# Fitting a two-helix minibinder to an ethanolamine utilization protein

This site on an ethanolamine utilization protein from Eubacteriales posed a problem of mixed chemistry. Lysines, arginines and glutamates surrounded small nonpolar patches, so a binder had to cover the hydrophobic surface without stranding the charges beside it.

Target sequence: MDCAGRPGDDREMTVEERGSELVITRLPVEQMGILALGLALEREEKQVLEALLSGRKVRVLESGLEYKQYKKTAPMGVFQKFVALERELREMGVCVIRDRHW

Starting sequence of the 66-residue binder: MLYEISRRLEEIKDILMEISEELHNNLGNEVAYRLWKAVSELLAKVDILLYIVEREIWRREEEAAQ

Predicted starting complex, target first:
């Protein structure tokens, strides 16, 4: 049992509060699909959906979209599916941003 | 040639993402919302174009390394 400093699993969704906005800093492939469906199975998904429903601005770092790490290996049909999910998230009100010195 | 195409597509994507961020700040306006949806579709198409170009670049690099 680890009391404090265990780093999170690389596959976990992470979300940060930035003033009045919510920023998704890491979005794993499976949670992206869940979120795009308007569902929430985990706390972070609930947090994001509640923020969107209450009219808060929600952003996601492009570098945090896990599916983009598979560009070299994913077949086109799979990659296109995740590009479509990204578009759906934008249509739900999520703004995809680059994480240069933000 | 493929590197130059990729570079130009990345420049287009940068511009579209900047426009998207500006529109995101105004989604209550109907015109801004319509533009937001259109820009979202453009970004998706650019990502697919980049996928195609980058996969070909990587394929050629893999071939040259053999």
């Amino acid at each position: 049992m680890d009391c404090a400093g265990r780093p999170g699993d690389d596959r976990e969704m992470t979300v940060e509060e930035r003033g009045s906005e919510l920023v998704i800093t890491r979005l794993p492939v499976e949670q992206m699909g869940i979120l795009a469906l308007g569902l929430a199975l985990e706390r972070e998904e609930k947090q994001v959906l509640e923020a969107l429903l209450s009219g808060r601005k929600v952003r996601v770092l492009e570098s945090g979209l896990e599916y983009k790490q598979y560009k070299k290996t994913a077949p086109m049909g799979v990659f296109q599916k995740f590009v479509a999910l990204e578009r759906e998230l934008r249509e739900m009100g999520v703004c995809v941003i680059r994480d240069r010195h933000w | 040639m493929l590197y130059e195409i990729s570079r130009r597509l990345e420049e287009i994507k940068d511009i579209l993402m900047e426009i998207s961020e500006e529109l995101h700040n105004n989604l209550g306006n109907e015109v801004a919302y319509r533009l937001w949806k259109a820009v979202s579709e453009l970004l998706a198409k650019v990502d697919i174009l980049l996928y195609i170009v980058e996969r070909e670049i990587w394929r050629r690099e893999e071939e040259a390394a053999q």

The binder's helix 1 lay along a target strand and its neighboring loops, while helix 2 lay against the target's helices. All structures and binding changes here were computational predictions, not observations. Each variant carried two edits and was compared with the parent sequence, the best design up to that point.

## Helix 2 and the target's helical face

The predicted affinity of the I48Y, W58E variant came out behind that of the parent sequence. Binder I48 had rested on target F79, Q80 and V83, whereas tyrosine touched M76 and Q80, perhaps being too large for the original niche. Binder E58 still lay against target K72, as the tryptophan had.

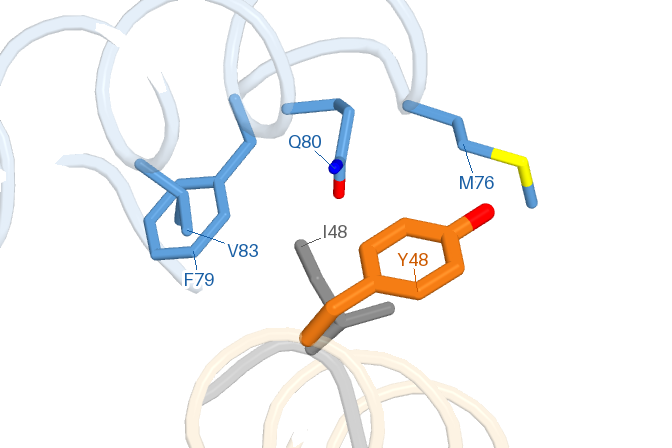
I48Y near target M76, F79, Q80 and V83, with the old side chain gray, the new one orange and target residues blue. Throughout, dashed lines are the polar contacts of just the one model drawn; the text counts only contacts that most of the models share.

Once L43I and Y51F were introduced, the binder was modelled as weaker. I43 still met target R90, and F51 kept the packing on target K71, M76 and F79. Without its hydroxyl, however, the ring lost its hydrogen bonds to the backbone of target A74 and M76, a likely cost.

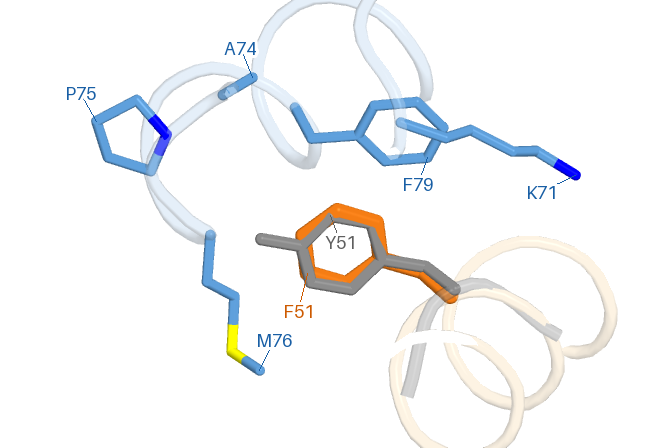
Y51F beside target K71, A74, M76 and F79.

## Helix 1 and the target strand

For the binder carrying R8K and E18D, predicted association was favored over the parent sequence, and both edits were kept. Neither position touched the target steadily, before or after. Binder M17 gained contact with target E62, and binder N25 a hydrogen bond to target R59, but any link to the edits was indirect.

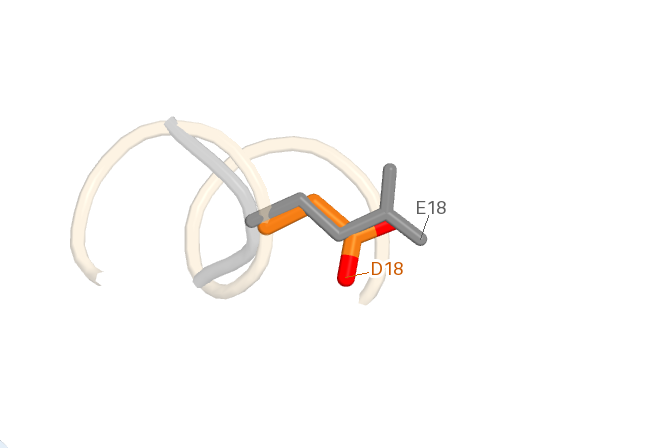
E18D, with no target residue close enough to be drawn.

Given E21K and I48A, the variant was expected to fall far short of the parent sequence. K21 hydrogen-bonded to target H101 but brought a positive charge up to target R59. Alanine at binder position 48 left target V83 and scarcely reached Q80. Repulsion and lost packing may both have contributed.

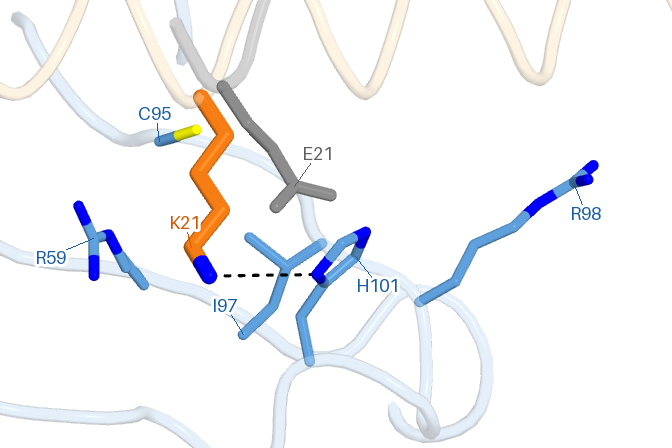
E21K near target R59, I97 and H101.

With M17I and D47P, the computed complex was less stable. Isoleucine gave up the methionine's contact with target V96. Proline removed the salt bridge from binder D47 to target K68 and, lacking an amide hydrogen, probably strained helix 2.

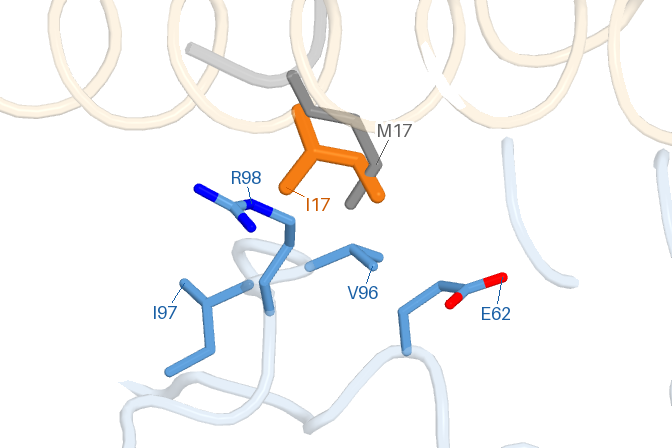
M17I facing target E62, V96, I97 and R98.

## The charged rim

The D47E, R55Q variant came out ahead in predicted affinity and became the parent sequence. With an extra methylene, binder E47 bridged to target K71 as well as K68, added packing on F79 and no longer sat near E86. Binder Q55 hydrogen-bonded to the backbone of target K71 and K72, where arginine had bonded to K71 and A74. Longer acidic reach and less positive charge near these lysines could each have helped.

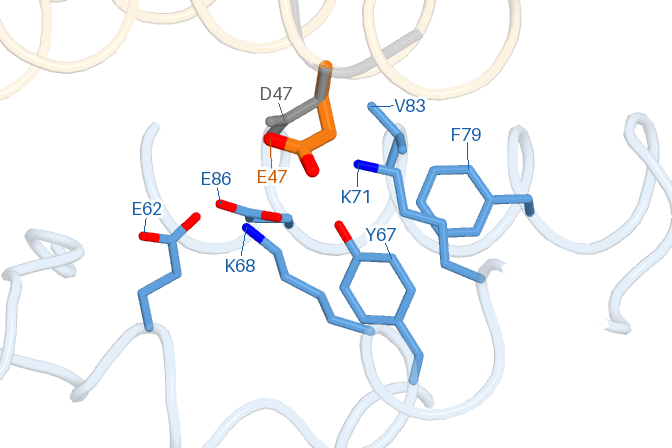
D47E among target K68, K71, F79, V83 and E86.

Introducing D14Y and E54D made the binder neither tighter nor weaker in the model, so the parent sequence stood. Y14 traded a salt bridge with target R98 for packing against it, and the shorter D54 still paired with target K71.

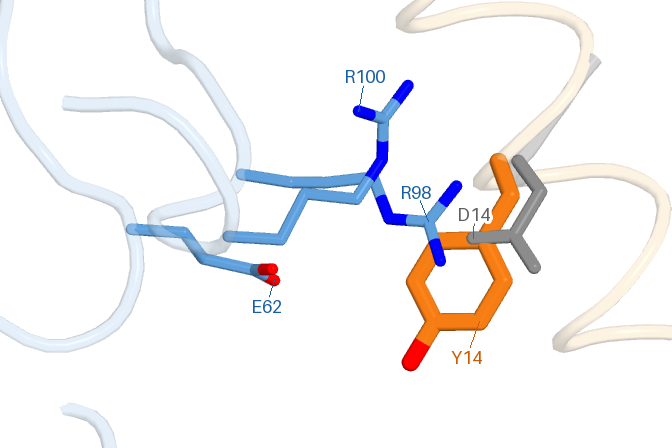
D14Y near target E62, R98 and R100.

With L43W and Q55F, computed association was strongly disfavored. The leucine had touched target R90, while tryptophan spread over V83, E86 and R87 too. F55 lost the glutamine's backbone hydrogen bonds and only grazed target K72. Wider contact evidently did not guarantee a better fit.

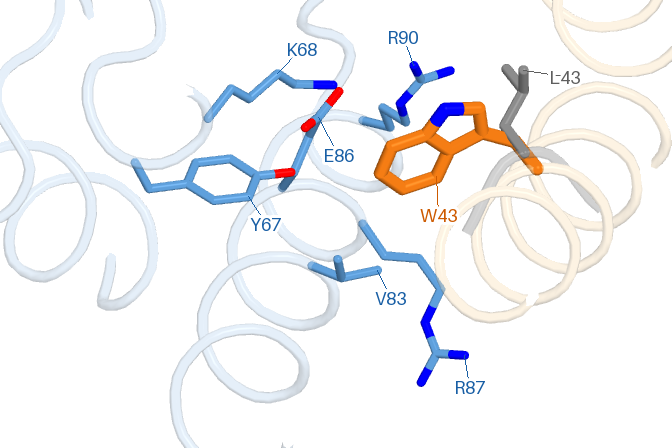
L43W against target V83, E86, R87 and R90.

## Around binder position 17

Given K13L and M17V, predicted binding fell far below that of the parent sequence. Leucine could not keep the lysine's salt bridge to target E62. Valine reached just R98, where methionine had spanned target E62, V96, I97 and R98, so helix 1 lost both a charge pair and nonpolar cover.

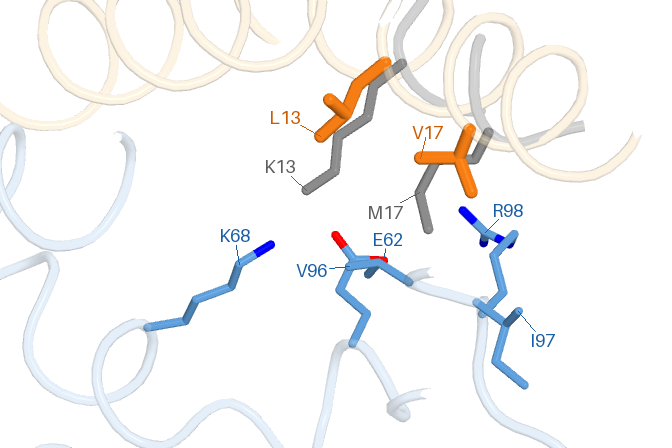
M17V and K13L near target E62, V96, I97 and R98.

When the binder acquired M17R and L50F, the modelled complex was much less stable. R17 formed salt bridges with target E62 and E86, but approached K68 and R90 and left I97. A charge may have been awkward among such mixed neighbors. F50 packed on target K71, which leucine had only brushed.

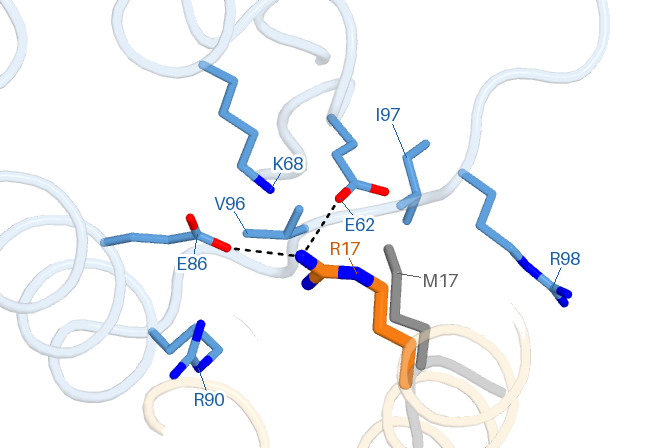
M17R among target E62, K68, E86, R90 and V96.

Predicted affinity for the M17Y, L50T variant trailed the parent sequence. Y17 gained hydrogen bonds to target K68 and E86, and T50 to target K71, yet the tyrosine also missed I97. Methionine's flexible, unbranched chain seemed better suited to lying along the strand.

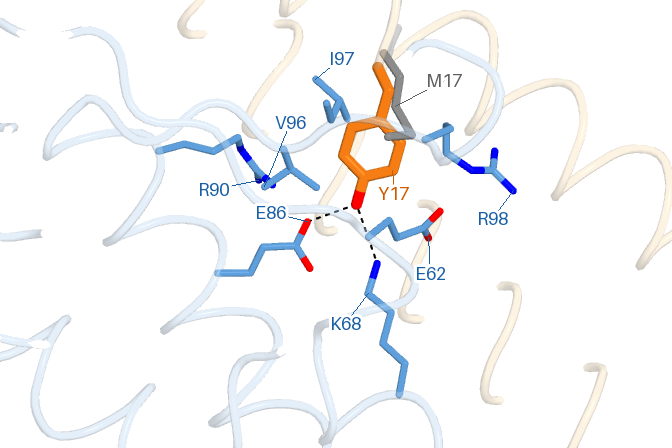
M17Y near target K68, E86, V96 and R98.

## The flanking loops and helices

Once E54D and the binder's own E62K were introduced, predicted binding was about the same, and neither was kept. D54 again held the salt bridge to target K71, suggesting that either acid would serve. Binder position 62 made no steady contact with either charge.

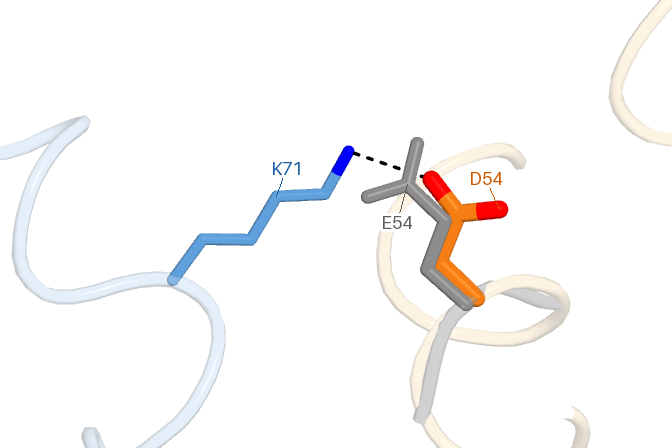
E54D beside target K71.

For the binder carrying E11K and W36Y, modelled association was favored, making this the parent sequence. Position 11 had no lasting target contact either way. Y36 kept the tryptophan's packing and backbone hydrogen bond at target R90 but released V94 and C95, while binder E21 picked up C95. These contacts did not clearly explain the gain.

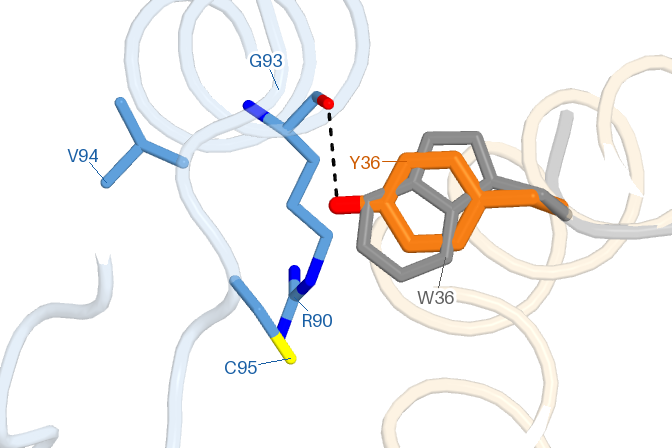
W36Y near target R90, V94 and C95.

With H24N and W58Q, the variant was expected to fall short of the parent sequence. N24 preserved the hydrogen bond to the target G93 backbone and the contact with C95, but lost K57. Q58 bonded to the target K72 backbone while giving up tryptophan's packing on K71. Both lost rings may have usefully covered a lysine's aliphatic stem.

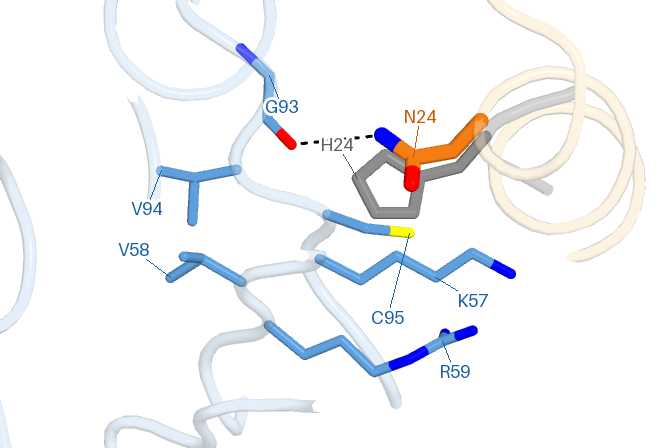
H24N near target K57, G93 and C95.

On acquiring Y51D and Q55D, the binder formed a far less stable predicted complex. D51 retained only target F79 from the tyrosine's contacts, and D55 lay against target M76 without the glutamine's hydrogen bonds. Despite the nearby lysines, short carboxylates probably suited this nonpolar patch and its backbone carbonyls poorly.

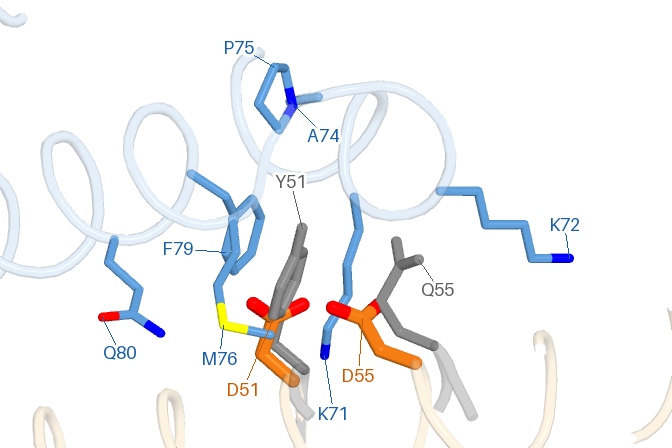
Y51D and Q55D near target K71, K72, M76 and F79.

The K13A, H24Q variant came out behind in computed affinity. Q24 kept the histidine's contacts and added a hydrogen bond to the target V58 backbone. A13 lost the salt bridge to target E62, the more obvious liability, although the two edits were not separated.

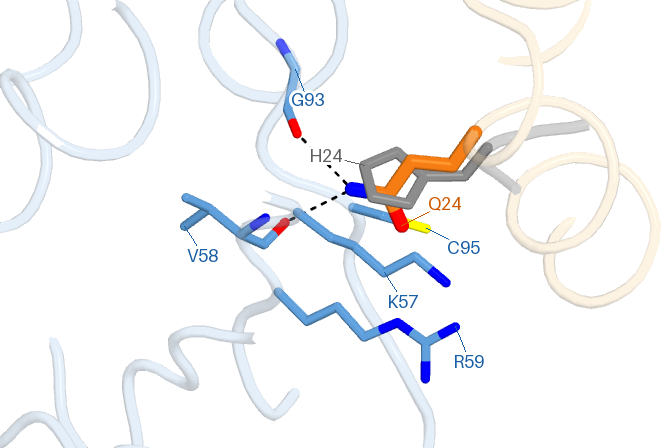
H24Q near target K57, V58, G93 and C95.

Once H24P and S40N were in place, predicted binding was much weaker. N40 packed on target R90 as serine had. Proline lost the histidine's hold on target K57, G93 and C95, and may also have distorted helix 1.

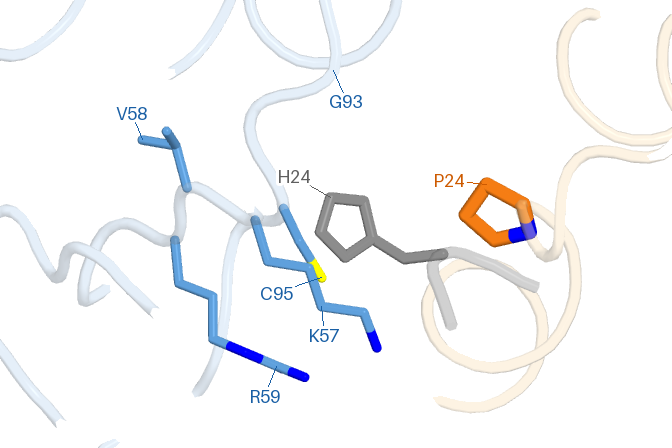
H24P near target K57, G93 and C95.

With Y36L and E47N, computed association was disfavored relative to the parent sequence. Leucine hardly reached target R90 and lost the hydrogen bond to its backbone. Neutral N47 kept target V83 but lost F79 and the salt bridges to K68 and K71, so either edit could have accounted for the decline.

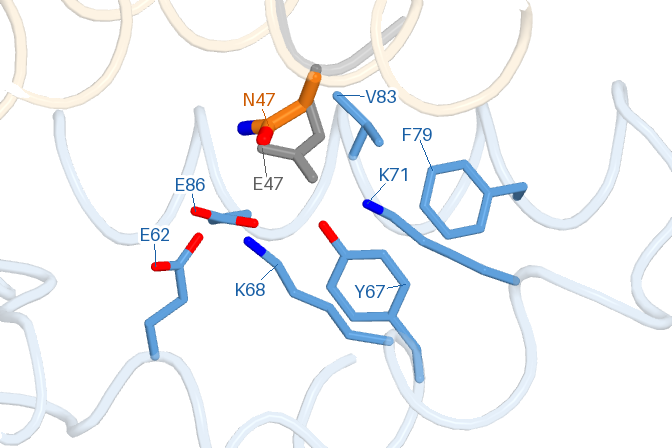
E47N near target K68, K71, F79 and V83.

Given E21H and H24I, the variant was predicted to bind less well than the parent sequence. H21 kept target C95 but lost I97 and the salt bridge the glutamate had by then formed with R98. I24 lay against target G93 and C95, but its side chain could not hydrogen-bond to the loop.

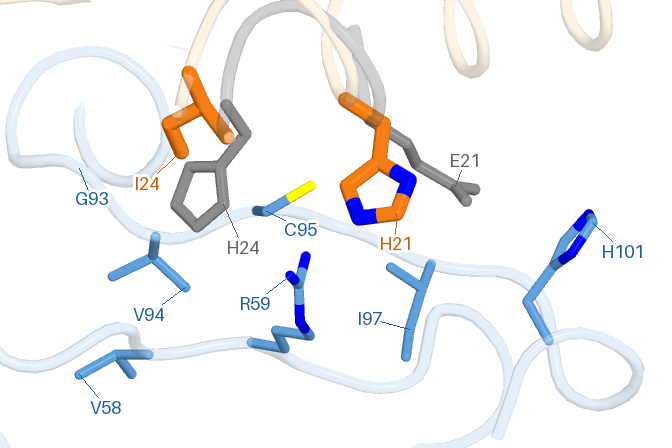
E21H and H24I near target G93, C95 and I97.

## What the target wants from a binder

The best design carried R8K, E11K, E18D, W36Y, D47E and R55Q, and was predicted to bind far better than the start, with a confidently modelled interface.

Final sequence: MLYEISRKLEKIKDILMDISEELHNNLGNEVAYRLYKAVSELLAKVEILLYIVEQEIWRREEEAAQ

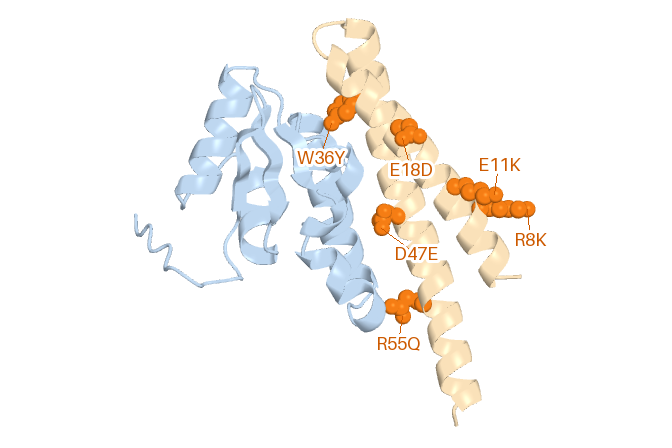
The final complex, with the target pale blue, the binder pale orange and side chains that differ from the start as orange spheres.

Because edits came in pairs, preferences at single positions remained inferences. On helix 1, the predictions favored a flexible methionine at 17 across target V96 to R98, lysine at 13 for target E62, and histidine at 24 to pack and hydrogen-bond near target G93. Binder D14, D18 and E21 gathered around target R98, although D14 appeared replaceable.

On helix 2, they favored tyrosine at 36 against target R90, isoleucine at 48 on target Q80 and V83, and tyrosine at 51, with its ring on target M76 and F79 and its hydroxyl on the backbone. The target's lysine-rich rim suited glutamate at binder position 47, either acid at 54, glutamine at 55 and tryptophan at 58.

The predictions argued against prolines in either helix, a positive charge at binder position 17 or 21, great bulk at 43, and shrinking the side chains at 17, 48 or 51. New polar contacts were no assurance of better predicted binding when nonpolar packing was lost with them.